# Mutational analysis of a minibinder against an RNA-binding S4 domain-containing protein

The target was an RNA-binding S4 domain-containing protein from Actinomycetes.

Target sequence: MFSVSRRAAIWVKREDRGMSDIHDAVPIRDESIRLGQFLKLANLIESGAEAKEVIADGLVSVNGEVEVRRGRQLRDGDVVEIGGMTARVSSQS

Starting binder sequence: DILRKKVEKSLRIQRRRAERLLRLAERRGAPNLEEIRRFVDDARRYLRQVDRAFRAARRAGDRRRQEAIHRDLLAHDRATARYYRRTTAALQ

A model of the two together, with the target as the first chain:
Amino acid sequence: MFSVSRRAAIWVKREDRGMSDIHDAVPIRDESIRLGQFLKLANLIESGAEAKEVIADGLVSVNGEVEVRRGRQLRDGDVVEIGGMTARVSSQS
Amino acid sequence: DILRKKVEKSLRIQRRRAERLLRLAERRGAPNLEEIRRFVDDARRYLRQVDRAFRAARRAGDRRRQEAIHRDLLAHDRATARYYRRTTAALQ
């Protein structure tokens, strides 16, 4: 059975202390944002070309369903997942 | 195949975040640069360990271990993402 070093696991547990939210909330300026723009804002990709790549590979989901449109509009509360990593759209400031 | 792509993408994303934070902190002369350097070094070491373990699990055909490594990698993301975001914002 695989286990990453206990020191790394301890660091993860310590950093996660007191947290119950499993999604990183990422604030947006407007009421909505396109999926490709959000991936860049959340530091999940570096460029539009990368956004196109990960979407074509089926690595991106919105609210649990694979999303194939880079222009999909996201609003407050939407949850984006890439490679299993999640980020939640927040339109509150 | 999809599991491999997911793990490789997560490793790439997490590595980029660590490197980006360190470069920004160095450019801005962060007063807590040593703290940031330690955090980034620890994260990069962890990510190297995960990369090696995942490759070994793939060579062994051990799907259950591959999935466990993916879950651990995602837990690391959750534990570190806030630090990267907050520290980056503080340096701007």

All structures and binding effects described here are model predictions, and none is an experimental finding.

1. The first candidate carried D77F+R85Y in the binder's third helix, where D77 lay against target M85 and R85 formed a salt bridge with target D24. In a word, predicted binding was worse than the start's, and by a wide margin. No reliable pose emerged, leaving the effects of the two aromatic side chains unresolved.

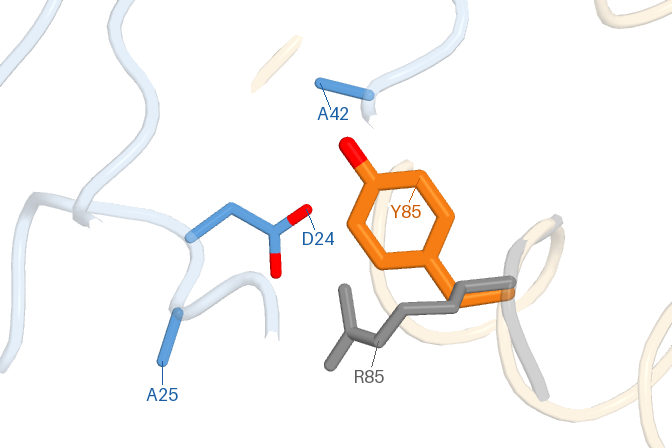
R85Y beside target D24, A25 and A42, with the old side chain gray, the new one orange and target residues blue. The close-ups each come from a single predicted structure, whose polar contacts are dashed; the discussion ignores those that don't recur across predictions.

2. D72M+R85V, also made from the start, replaced a third-helix aspartate touching target V4 and the arginine paired with target D24. It was predicted to hurt binding severely. The binder could not be placed with confidence, possibly because valine cannot sustain the salt bridge.

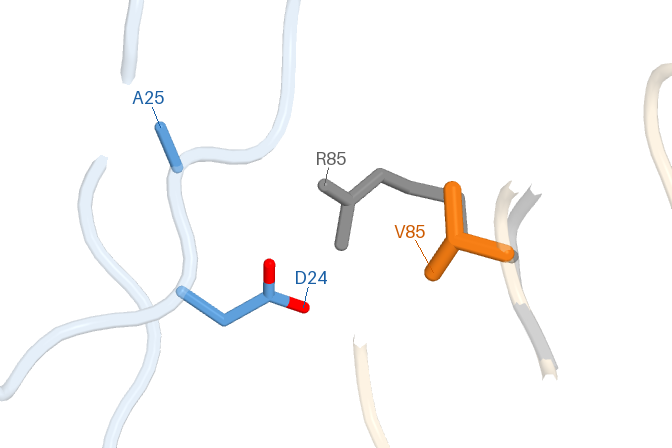
R85V near target D24 and A25.

3. R16H+R17Y altered the first helix, where R16 formed salt bridges with target E46 and E50, and R17 hydrogen-bonded to the backbone of target A42 and N43. For modelled binding, the pair was very harmful. The new contacts were uncertain, but histidine, shorter and mostly uncharged, probably suited the glutamates poorly.

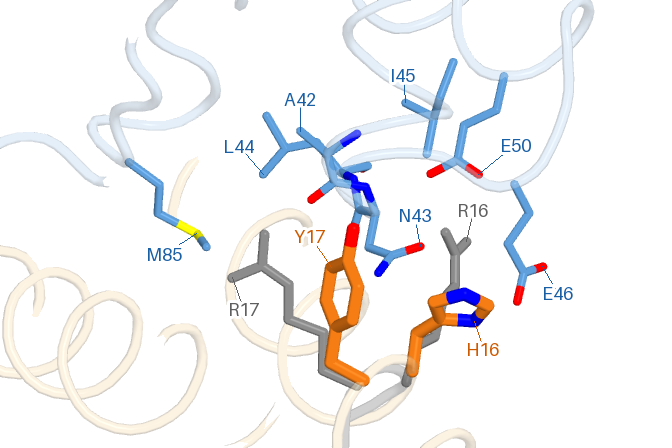
R16H+R17Y with target A42, N43, E46 and E50.

4. A79M+R85L enlarged a third-helix alanine resting on target V12 and replaced the partner of target D24. Carrying these mutations, the binder was expected to attach far less firmly. With no dependable structure, crowding by methionine and loss of the charge pair both remained plausible causes.

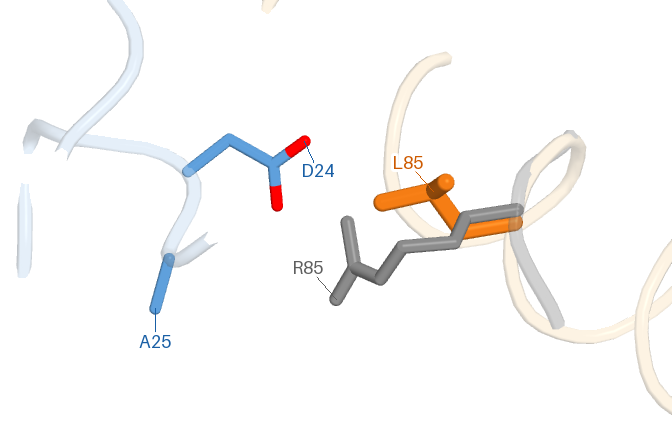
R85L alongside target D24 and A25.

5. K6I+R65K changed a first-helix lysine touching target G83 and a third-helix arginine that contacted target M1 and F2, hydrogen-bonding to the former's backbone. In predicted binding, this candidate greatly underperformed the running best. Its placement was too uncertain for contacts to explain why.

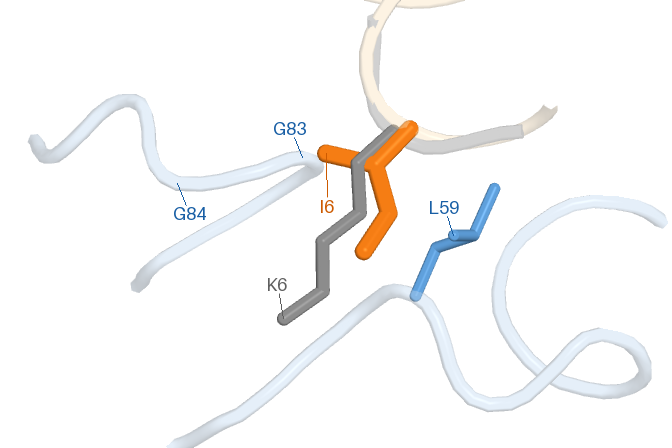
K6I near target L59, G83 and G84.

6. S10F+R85T replaced the first-helix serine against target M85 and the arginine bridging to target D24. The computation put it far behind the running best, without a trustworthy pose. Phenylalanine may have been too bulky, and threonine offered the aspartate no opposite charge.

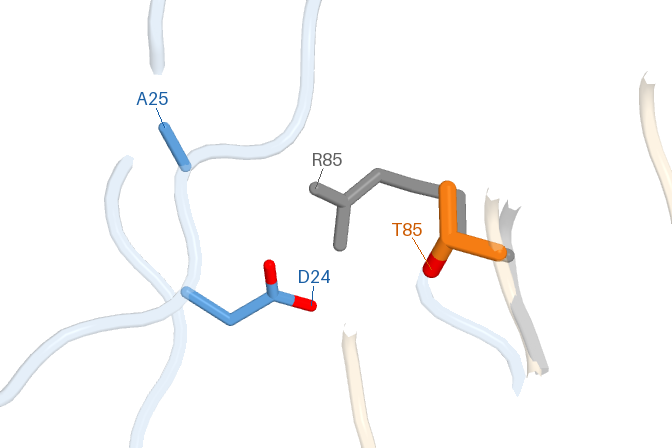
R85T with target D24 and A25.

7. D42Q+R85V neutralized second-helix D42, salt-bridged to target R7, and R85, salt-bridged to target D24. In brief, the prediction was much worse, with no settled pose, and the start remained the running best. Every candidate lacking binder R85 had fared badly, suggesting that its charge mattered, although it was never mutated alone.

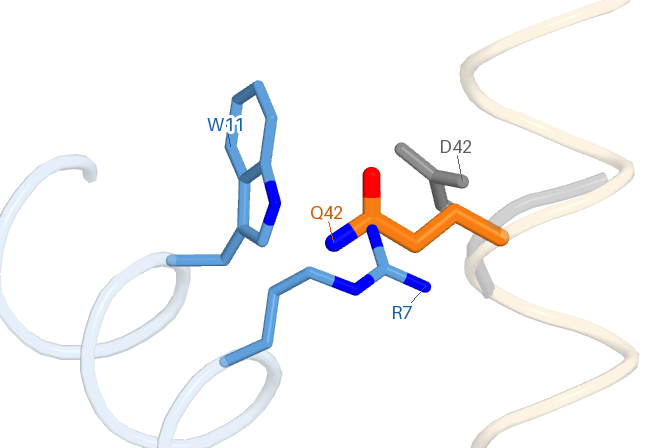
D42Q beside target R7 and W11.

8. Q49E+R65L changed a second-helix glutamine that grazed target V4 and the arginine lying against target M1 and F2. It was predicted to help binding and became the running best. Binder E49 only brushed target F2 and V4, while L65 made no persistent contact. These contacts did not explain the gain, but implied that those of R65 were dispensable.

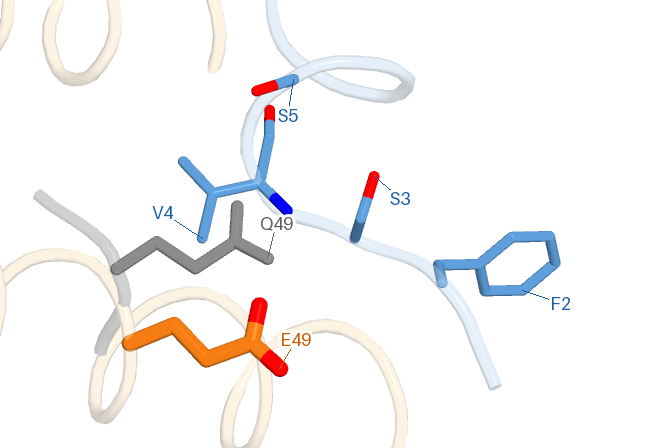
Q49E near target F2, S3, V4 and S5.

9. S10E+A81I, added to this new background, replaced the serine against target M85 and a third-helix alanine marginally in contact with target D24. For computed binding, it was strongly detrimental. No reliable pose was obtained; a carboxylate beside the target's nonpolar methionine may have been unfavorable.

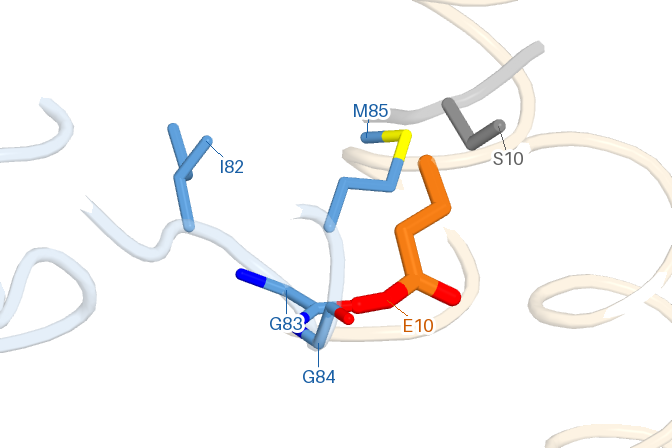
S10E with target I82, G83, G84 and M85.

10. L74M+A81H altered a third-helix leucine resting on target G84 and M85, and the alanine near target D24. With this pair, the binder was expected to hold much less firmly. Its position was unresolved, so either lost leucine packing or added bulk at binder position 81 could have been responsible.

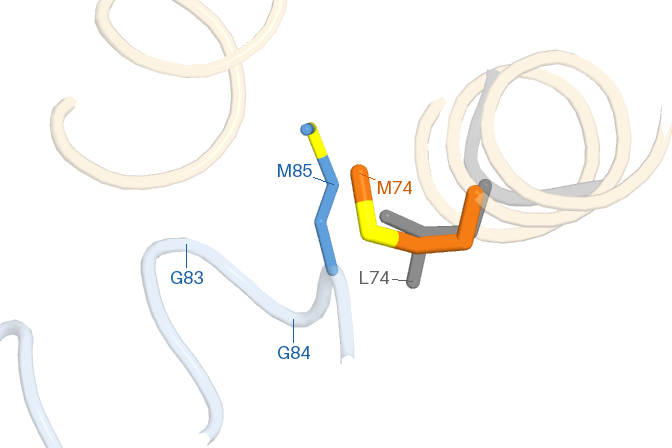
L74M beside target G83, G84 and M85.

11. K5I+A79I replaced first-helix K5, which paired with target D57 and touched target L59, and A79, which now lay against target W11. The candidate's modelled binding fell far short of the running best, with no convincing pose. Isoleucine could not preserve the salt bridge and, like methionine earlier, may have been too large at position 79.

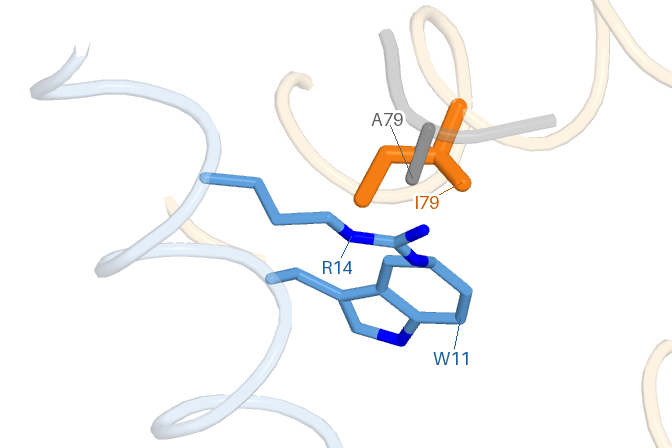
A79I near target W11 and R14.

12. R45E+T80I reversed the charge of a second-helix arginine with no stable target contact and replaced a third-helix threonine touching target W11. It was predicted to finish far behind the running best. No dependable contacts were available to identify the cause.

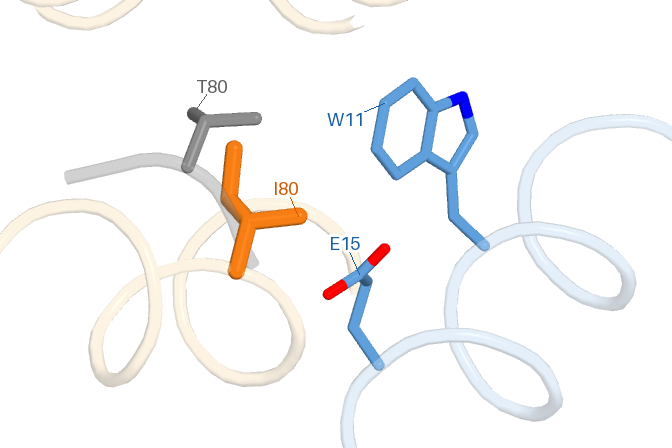
T80I with target W11 and E15.

13. I2L+K9L modified the first helix, where I2 skimmed target D57, G58 and L59, and K9 paired with target E50 while lying across target V54 and I82. In a word, predicted binding was better, and both mutations were carried forward. Binder L9 nestled against target V54, L59 and I82, binder R12 took over the salt bridge to target E50, and binder L2 merely grazed target L59. Leucine probably suited this hydrophobic patch better than lysine, although neither mutation was examined separately.

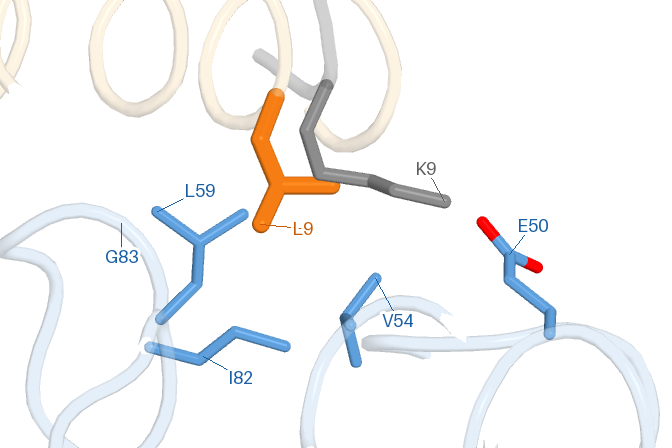
K9L among target E50, V54, L59, I82 and G83.

14. D72Y+L74M replaced the aspartate, now against target V12, and the leucine on target G84 and M85. It was predicted to damage binding greatly. The binder adopted a different pose, in which Y72 had no lasting contact and M74 only brushed target S3. Both candidates containing L74M had done poorly, hinting that leucine helped seat the third helix, though each carried another mutation.

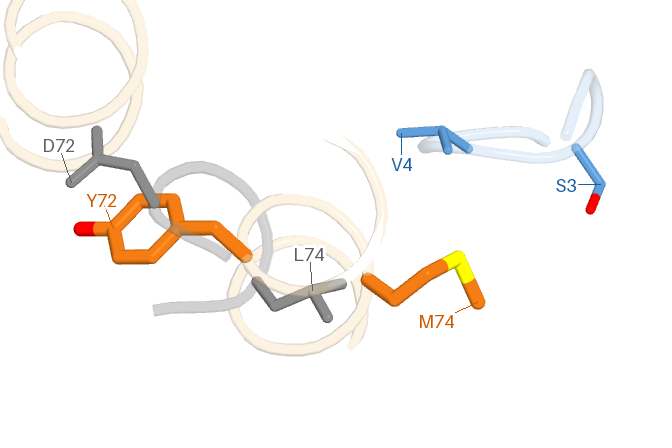
D72Y+L74M with target S3 and V4.

15. L9A+E49I shortened the leucine on target V54, L59 and I82, and replaced a glutamate that now touched target V4 and paired with target R7. For predicted binding, this was harmful. In a shifted pose, binder A9 scarcely reached target L59, while I49 kept the contact with target V4 but not the salt bridge. Reduced hydrophobic burial, the missing charge or both probably accounted for the decline.

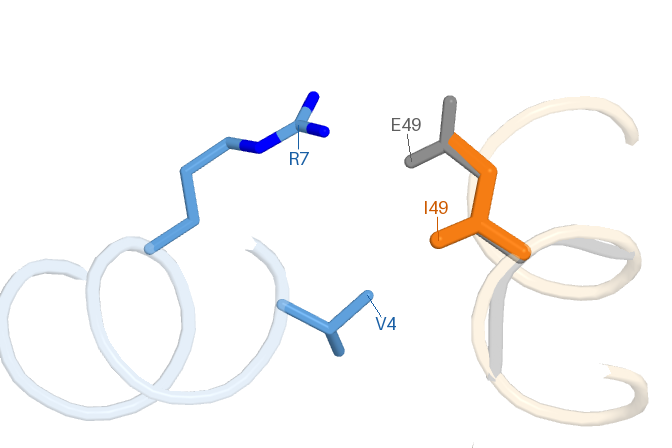
E49I beside target V4 and R7.

16. D77I+R82G, made from candidate 13, replaced the aspartate against target M85 and a third-helix arginine without a consistent target partner. Carrying these mutations, the binder was expected to attach far more firmly, and both were retained. The pose shifted, bringing I77 onto target G84 and leaving G82 in faint contact with target D16. Binder S10 moved from target M85 to G83, hydrogen-bonding to its backbone, and binder R17 settled on target M85. Binder K6 and I13 lost contact with target G83 and M85, respectively. Removing a charge from a largely nonpolar surface may have helped, although R82G could also have contributed. The earlier D77F removed that charge too, but was bulkier and accompanied the loss of R85.

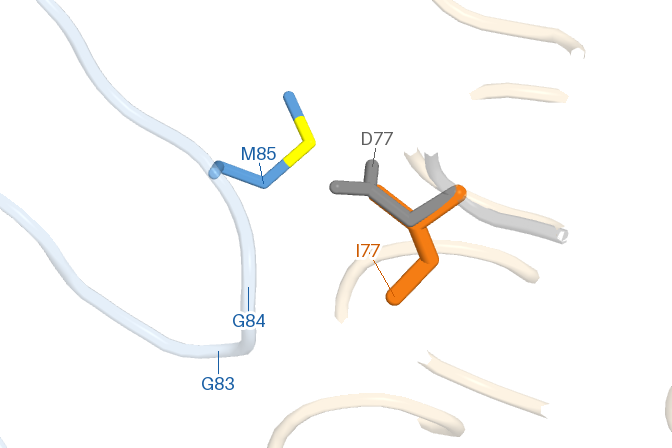
D77I near target G83, G84 and M85.

Candidate 16 was the best design overall, combining I2L+K9L+Q49E+R65L+D77I+R82G. Its interface was confidently modelled, and its predicted binding was far better than that of the start.

Final binder sequence: DLLRKKVELSLRIQRRRAERLLRLAERRGAPNLEEIRRFVDDARRYLREVDRAFRAARRAGDRRLQEAIHRDLLAHIRATAGYYRRTTAALQ

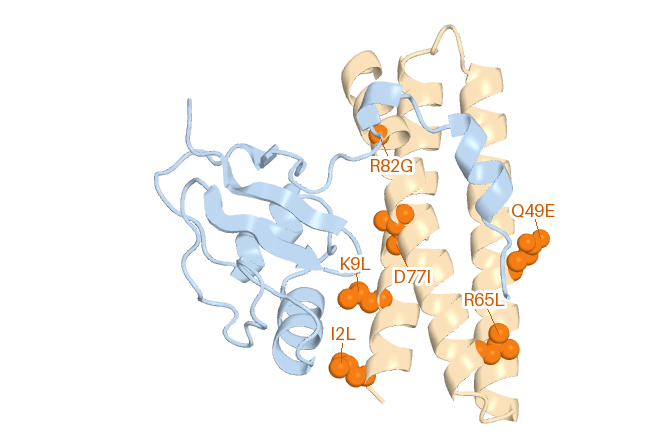
The final complex, with the target pale blue, the binder pale orange and side chains differing from the start as orange spheres.

Against this target, the predictions favored a first helix with hydrophobic contacts flanked by positive charges. Binder L9 covered target V54, L59 and I82, with binder I13 also on the isoleucine. Around them, binder K5 paired with target D57, R12 with target E50, and R16 with target E46 and E50. The target's G83–G84 loop was met by a small hydrogen-bonding residue at binder position 10 and an aliphatic one at 77.

Elsewhere, largely nonpolar side chains carried the modelled interface: binder V50, A53 and I69 on target F2, Y46 on target V4, and F39 and Y83 on target W11. Binder R85 and R86 supplied positive charges for target D24 and D16, respectively.

The predictions disfavored candidates that removed the binder's basic residues at 5, 16, 17 or 85, enlarged S10, A79 or A81, shortened L9, or replaced D72 or L74. Because all mutations were made in pairs, these preferences remain inferences for any single position.